# Designing a minibinder for a polymer-forming cytoskeletal protein

The target is a polymer-forming cytoskeletal protein from Planctomycetota.

Target sequence: MADASEIITIIGPDTTIIGEMKFDKTARIQGSFEGKITAGGELQIGAGATCKADVSANKVQCDGVIEGDVTAREHLELAAKARIQGDIVAAKLVVSEGASFVGHCKIGPDAFKDNGASGSVESKPQAKPAAQASQPAKK

Starting binder sequence: SKSLKEIVIEMAKSFFGEGEVEPVIEVSIDNDEIFLFERNGKYLMAIIDENGTAEFYGLSEEEFEELKEYLEELKERQ

Predicted complex (target, then binder):
């Protein structure tokens, strides 16, 4: 886990990039980005950073501003100063007090797949009595 | 200024689309607050922890009904 989440790319606060960014591990943006971001790994948006972009990643940790649509296939986290304007699609969403979001959101397995392949983080909090009295009935 | 409960309601509105939303269940367990919402065949659970975060989970109908029954039992025991 630590190796997989190690930050490989950092875009500093005095940097502005316009275009498309693609990476497979972890990148942190502390400056400004405009365009499209596609990742197989984790995107971190620092406080003070602004991303006017459509974002697709496995994990997104946002402390700054995103204007655009965000797809987080595993996990989207909004820190206290995060601001997102656009539509969100996430398997799991975590929001800290102070964060704000404007737009529509889809959360959970139906957000990514339209049939019974439930691979989301939220897949069945079965630590309940239902597991004891379970009726593994057809869906 | 915006409380976590207000954030939960705002996220629920975004999840379900238009209109006002209210939880069908709101219960406190060990300093966590748990909310269940349903509307138009969609189901959402939110959990506010004491550390200042809210987690959101989209549920199937079966998961929602099981959680609703479980949480109703816990609420009655309080």
């Amino acid at each position: 886990m630590a190796d997989a989440s190690e930050i490989i790319t950092i875009i500093g606060p005095d940097t502005t990039i316009i275009g498309e960014m693609k990476f497979d591990k972890t990148a942190r943006i502390q400056g400004s980005f405009e365009g499209k971001i596609t990742a197989g790994g984790e995107l971190q948006i620092g406080a003070g950073a602004t991303c006017k972009a459509d974002v697709s990643a496995n994990k997104v940790q946002c402390d700054g501003v995103i204007e655009g649509d965000v797809t987080a296939r595993e996990h989207l986290e909004l820190a206290a100063k995060a601001r997102i304007q656009g539509d969100i699609v996430a398997a799991k969403l975590v929001v800290s007090e102070g964060a704000s979001f404007v737009g529509h959101c889809k959360i959970g397995p139906d957000a990514f797949k339209d049939n019974g392949a439930s691979g989301s983080v939220e897949s069945k909090p079965q630590a309940k009595p239902a597991a004891q009295a379970s009726q593994p009935a057809k869906k | 200024s915006k409380s976590l409960k207000e954030i939960v309601i705002e996220m629920a509105k975004s999840f379900f689309g238009e209109g006002e939303v209210e939880p069908v269940i709101e219960v406190s367990i060990d300093n966590d607050e748990i909310f269940l919402f349903e509307r138009n065949g969609k189901y959402l659970m939110a959990i506010i922890d004491e550390n200042g975060t809210a987690e959101f989970y989209g549920l199937s109908e079966e998961e929602f009904e099981e959680l609703k029954e479980y949480l109703e039992e816990l609420k009655e025991r309080q």

Everything said here about structures and binding comes from computed predictions, not from measurements.

## The binder's fourth strand and first helix

What does T53Y/E62H do to the starting binder? T53, on its fourth strand, rests against the target's V94, while E62, on its second helix, has no lasting target contact. The variant underperforms in silico by a wide margin. Y53 reaches the target's S96 as well as V94, but the binder shifts, perhaps to accommodate the ring.

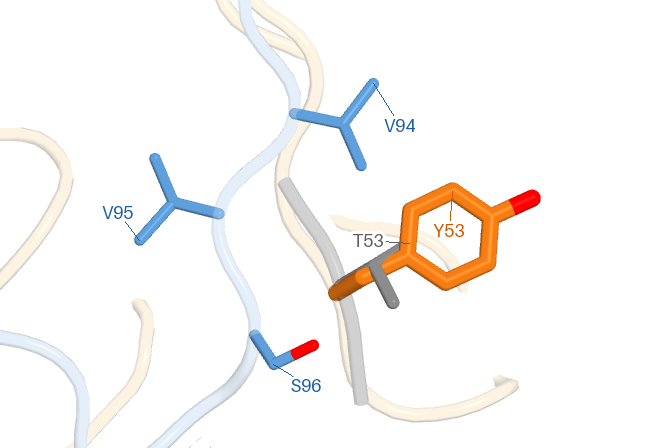
T53Y beside the target's V94, V95 and S96, with the old side chain in gray, the new one in orange and target residues in blue. In every panel, a dashed line is a polar contact in that particular model; only those that persist from model to model count as bonds in the text.

How does L4E/T53V fare? L4, on the first helix, lies against the target's E97, and T53 against V94. This pair falls far short of the start, and no reliable binding arrangement is predicted. Placing a glutamate beside E97 may cause repulsion, though T53V could also contribute.

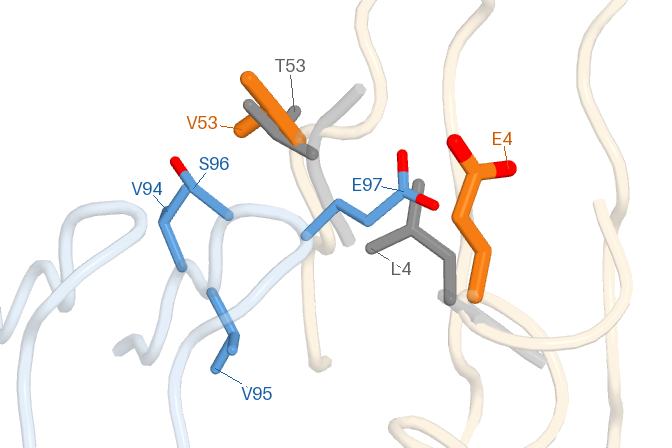
L4E/T53V laid onto the earlier pose, with the target's V94, V95, S96 and E97.

What follows from M11A/L44I? M11 on the first helix touches the target's F101, and L44 on the third strand grazes I107. The design underperforms badly in silico. A11 still meets F101, but I44 has no lasting contact. The binder moves, its F15 gaining a backbone hydrogen bond to the target's H104 and its S14 losing F101. Alanine may be too small for this hydrophobic patch.

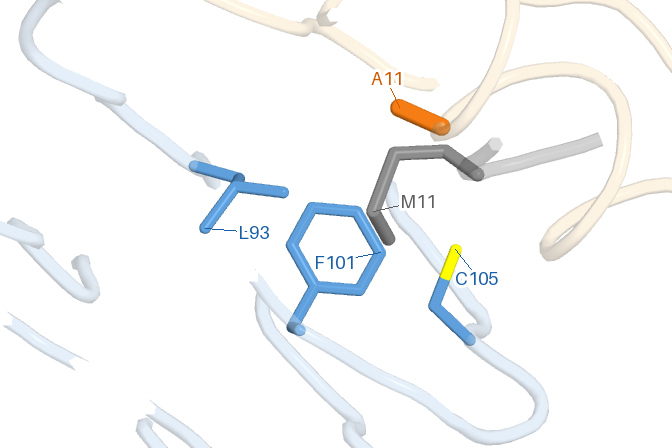
M11A with the target's L93, F101 and C105.

What happens with I7A/Y70W? I7 on the first helix sits against the target's V95 and E97, whereas Y70 on the second makes no regular contact. The variant underperforms in silico. The pose changes and neither new residue holds on to the target, so the shorter side chain at 7 probably gives up useful packing.

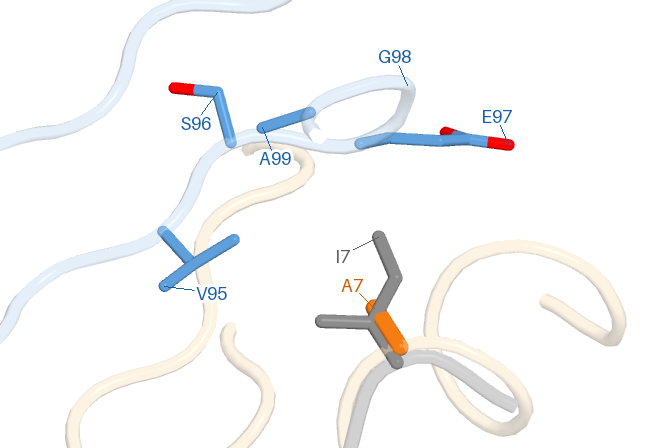
I7A with the target's V95 through A99.

And M11I/S14P? Both M11 and S14 touch the target's F101. S14 also hydrogen-bonds to the backbone of the target's G103 and makes a backbone-to-backbone bond with C105. The pair underperforms the start. In a shifted pose, I11 meets L93, and P14 touches F101 and C105 without either hydrogen bond. Proline lacks a backbone NH and strains helices, making it the likelier cause.

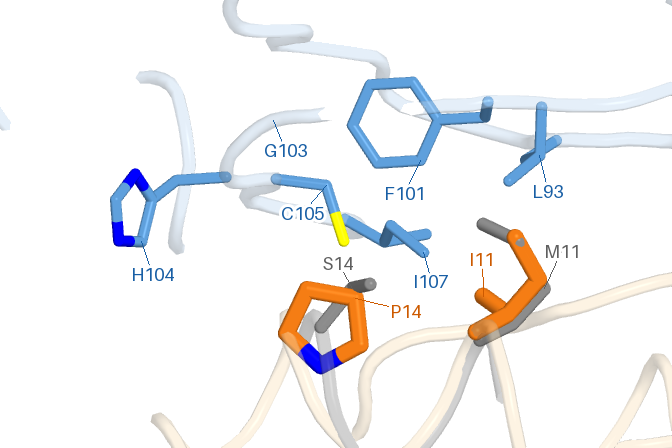
M11I/S14P with the target's L93, F101, G103, H104, C105 and I107, the old binder laid onto the new pose.

## The paired backbones and their neighbours

What comes of A54Y/Y70I? A54 joins the binder's fourth strand to the target through a backbone hydrogen bond with V95, and Y70 has no steady partner. The design underperforms severely in silico, and the model cannot place it with confidence. A tyrosine may not fit where the two strands meet.

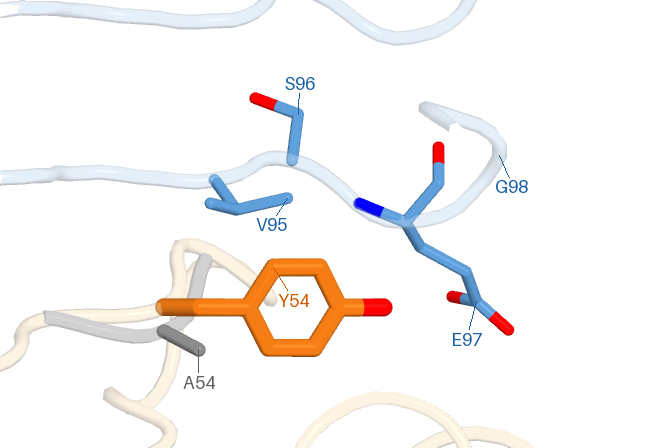
A54Y laid onto the earlier pose, with the target's V95, S96, E97 and G98.

How does I7Y/E55R compare? I7 touches the target's V95 and E97, while E55 rests on V94 and forms a salt bridge with K92. The variant lands far below the start, without a dependable pose. Arginine would put a positive charge next to K92, and tyrosine could crowd V95. Either might be responsible.

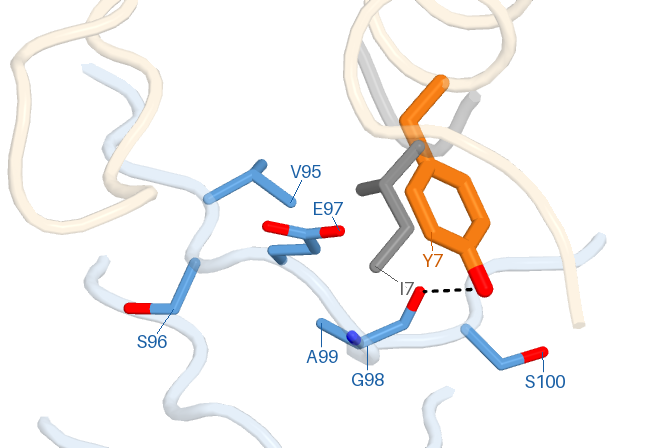
I7Y with the target's V95 through S100.

What about E55M/E63A? E55 has its contacts with the target's K92 and V94, and E63 on the second helix has none that persist. This design underperforms in silico. The binder shifts, and M55 keeps V94 but cannot form the salt bridge. That charge pair may help anchor the starting pose.

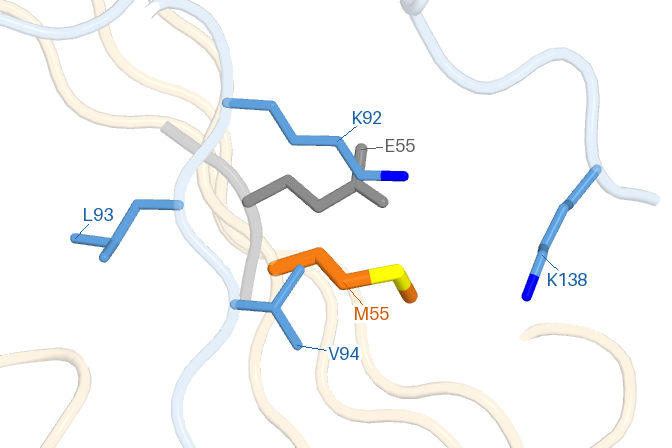
E55M with the target's K92, L93, V94 and K138.

Where does G52L/G58R lead? These glycines flank the binder's pairing segment: G52 bonds backbone to backbone with the target's E97, and G58 brushes I107, G108 and P109. The variant underperforms heavily, and its placement is uncertain. Glycine permits close approach and unusual backbone angles, which one or both sites may need.

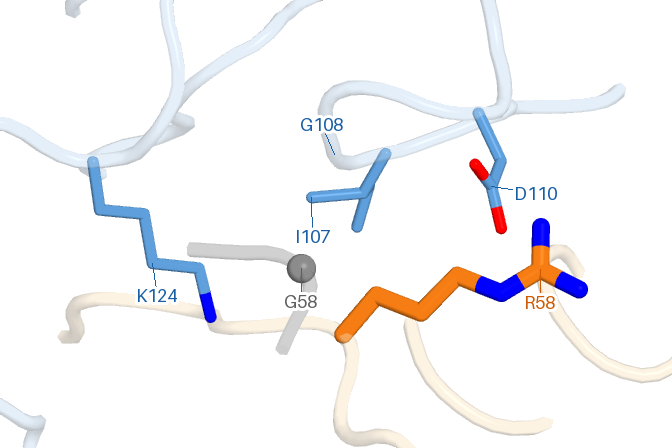
G58R with the target's I107, G108, D110 and K124.

What is the effect of S14T/Y57F? S14 touches the target's F101 and hydrogen-bonds to G103 and C105, while Y57 on the fourth strand lies against K92. In silico, the pair underperforms by a long way. After a shift, T14 touches F101, H104 and C105 but loses both bonds, and F57 adds the target's P125. Threonine's branch may interfere with close backbone contact.

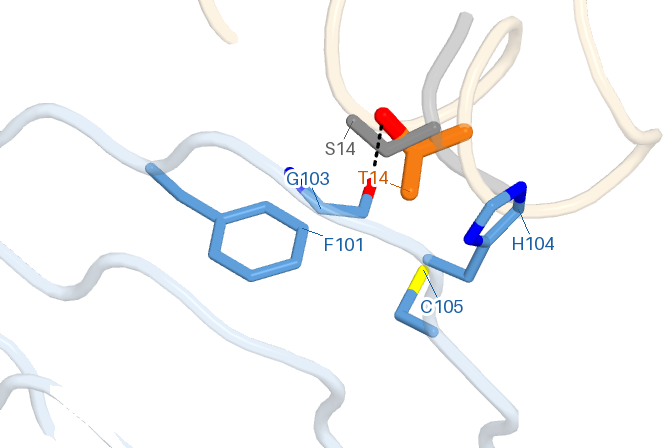
S14T with the target's F101, G103, H104 and C105.

How does the binder respond to I7V/G58S? I7 spans the target's V95 and E97, and G58 lightly contacts I107 through P109. The result is far poorer than the start. V7 keeps only V95, while S58 touches I107 and hydrogen-bonds to its backbone. The new bond evidently does not compensate, perhaps because packing at 7 is reduced or the binder is displaced.

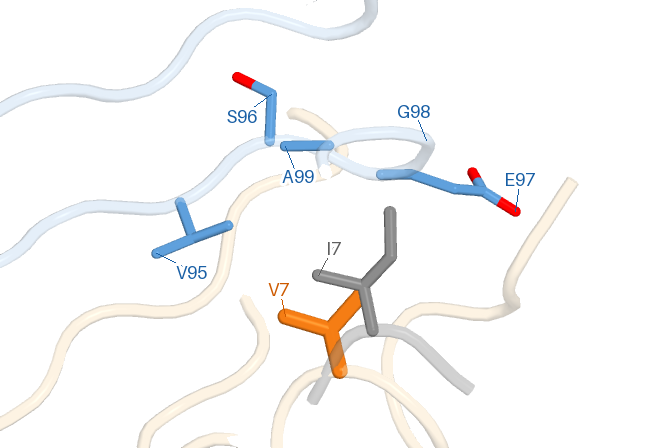
I7V with the target's V95 through A99.

What does M11A/A54I bring? M11 contacts the target's F101, and A54 pairs with the backbone of V95. The design greatly underperforms in silico, yielding no trustworthy pose. Both variants with A11 have done poorly, as have both with a bulky residue at 54, although neither change has been tested alone.

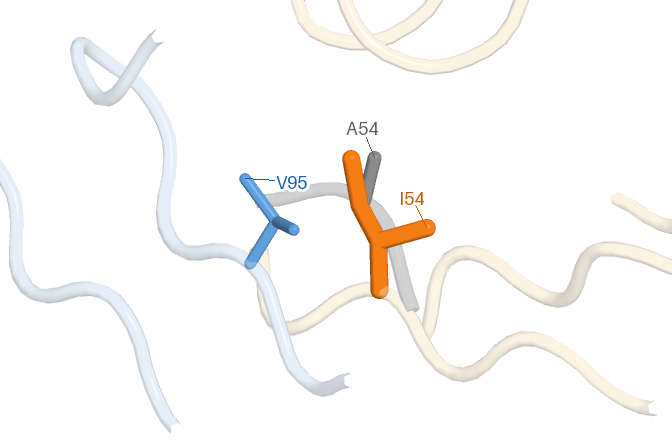
A54I with the target's V95.

## The helix facing the target's F101 and H104

How does S14A/Y70Q perform? S14 touches the target's F101 and bonds to G103 and C105, while Y70 has no lasting contact. The variant outperforms the start in silico and becomes the running best, carrying both mutations forward. In an adjusted pose, A14 loses the G103 bond, keeps the C105 bond and nestles against F101 and H104. Alanine is small and favors helices, which may suit this close approach. Q70 makes no steady contact but could help indirectly.

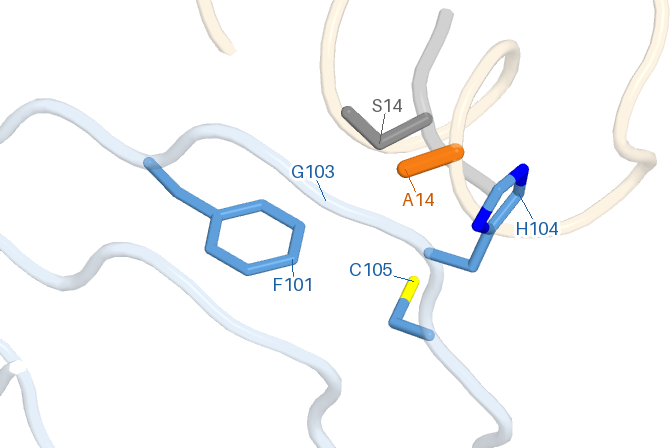
S14A with the target's F101, G103, H104 and C105.

What happens when M11I/G17R is added? M11 now touches the target's L93, F101 and C105, and G17, in a binder loop, skims H104. The pair outperforms the running best in silico, and both mutations are kept. The binder resettles with I11 on L93 and F101. R17 lies against H104, possibly adding enough packing to offset the nearby like charge of the target's K106. Isoleucine is acceptable at 11 here, which strengthens the suspicion against proline in the earlier M11I/S14P round.

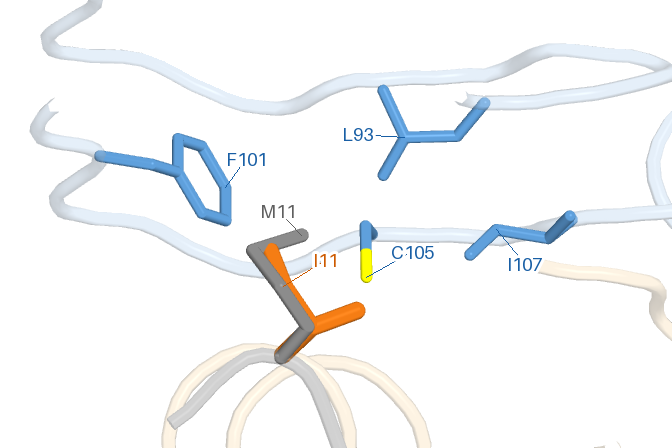
M11I with the target's L93, F101, C105 and I107.

What does F15M/L44I change? F15 on the first helix covers the target's C105 and I107, and L44 only just reaches I107. The design sharply underperforms the running best. M15 retains both partners, while I44 loses its faint contact, so the contacts explain little. Methionine may fill the space less well than a ring, or L44I, now in two poor variants, may disturb the binder's fold.

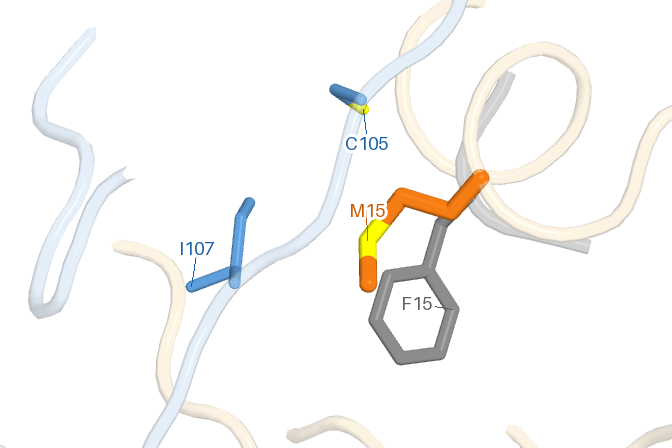
F15M with the target's C105 and I107, the old binder laid onto the new pose.

And I11E/G52S? I11 sits on the target's L93 and F101, and G52 pairs with the backbone of E97. This variant underperforms by a large margin in silico. The binder moves, S52 keeps the backbone bond, and E11 meets V95 and F101. Burying a charge among these hydrophobic residues is probably costly, though losing the glycine may matter too.

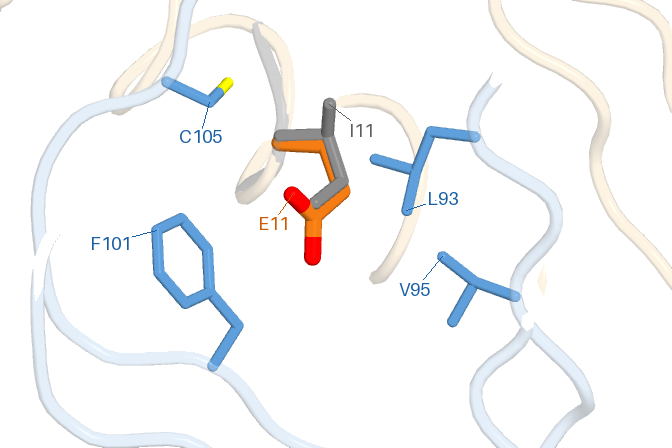
I11E with the target's L93, V95, F101 and C105, the old binder laid onto the new pose.

## The strand's side chains and the second helix

What results from T53K/L67N? T53 by now only brushes the target's V94, V95 and S96, and L67 on the second helix has no regular partner. The design outperforms the running best in silico and replaces it. With the pose shifted, K53 lies along V94 and forms a salt bridge with the target's E77. N67 hydrogen-bonds to the backbone of the target's P125 and A127. Lysine offers reach and a charge that the earlier tyrosine and valine lacked, but either mutation could account for the gain.

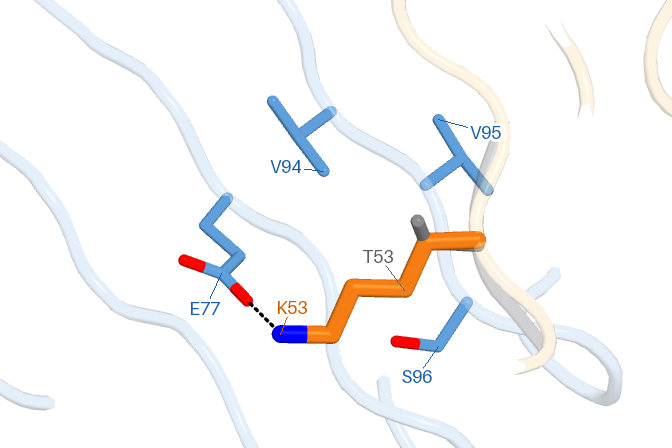
T53K with the target's E77, V94, V95 and S96, the old binder laid onto the new pose.

How does A14S/N67Y compare? A14 touches the target's F101 and H104 and bonds to C105, while N67 bonds to P125 and A127. The variant roughly ties in silico, and the running best stands. The pose moves, S14 hydrogen-bonds to the G103 and C105 backbones, and Y67 merely grazes the target's A127 and K128. Either the N67 bonds matter little or the two changes offset each other.

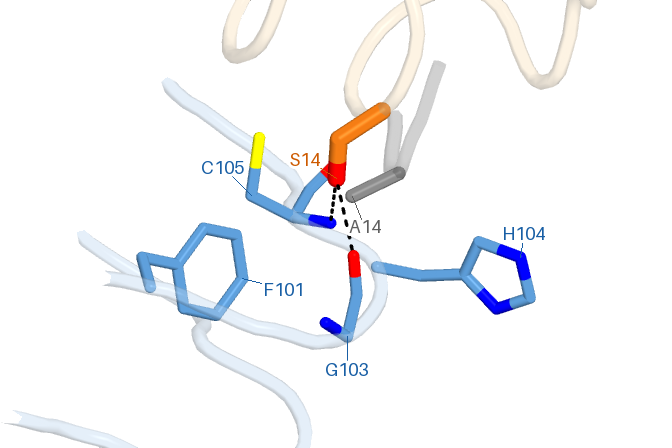
A14S with the target's F101, G103, H104 and C105.

What about R17Y/E55L? R17 rests on the target's H104, and E55 on V94, no longer forming its salt bridge with K92. The design performs about as well as the running best in silico and is not adopted. Y17 also lies on H104, while L55 lightly touches L93 and V94. This suggests that neither charge is essential in this pose.

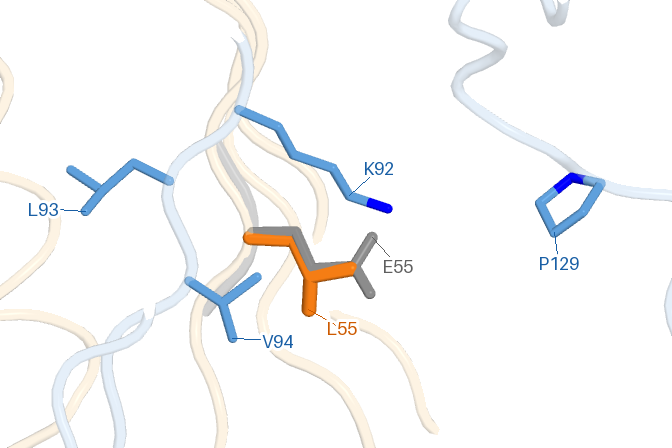
R17Y/E55L shown at position 55, with the target's K92, L93, V94 and P129.

## The whole interface

The best design overall carries M11I/S14A/G17R/T53K/L67N/Y70Q. It far outperforms the start in silico, and its interface is predicted with confidence.

Final binder sequence: SKSLKEIVIEIAKAFFREGEVEPVIEVSIDNDEIFLFERNGKYLMAIIDENGKAEFYGLSEEEFEENKEQLEELKERQ

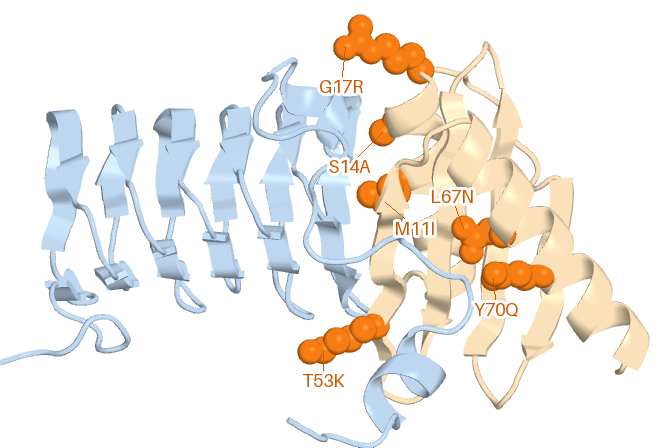
The final complex, with the target in pale blue, the binder in pale orange and side chains that differ from the start as orange spheres.

Because the mutations come in pairs, the preferences at individual positions are inferences. The predictions favor a binder strand whose G52, A54 and F56 pair with the backbone of the target's E97, V95 and L93, with F56 also covering L93 and V95. Variants with larger residues at 52, 54 or 58 all fare poorly. Lysine at 53 suits the target's E77, and Y57 lies against K92 and P125. Glutamate at 55 appears more useful in the starting pose than in the final one.

On the first helix, the predictions favor substantial hydrophobic side chains: L4 against the target's E97, I7 against V95 and E97, isoleucine or methionine at 11 against L93 and F101, and F15 against I107. Position 14 suits a small residue, alanine or serine, that preserves the hydrogen bond to C105. In the following loop, either arginine or tyrosine at 17 can cover the target's H104.

The binder's I34, M45, L59, E66, N67 and L71 also meet the target's loop from K124 to A127, including a salt bridge between E66 and K124, though the value of these contacts is less clear.

The predictions argue against acidic residues at binder positions 4 and 11, alanine at 11, shrinking or enlarging I7, proline or threonine at 14, arginine at 55, and replacing F15 or L44.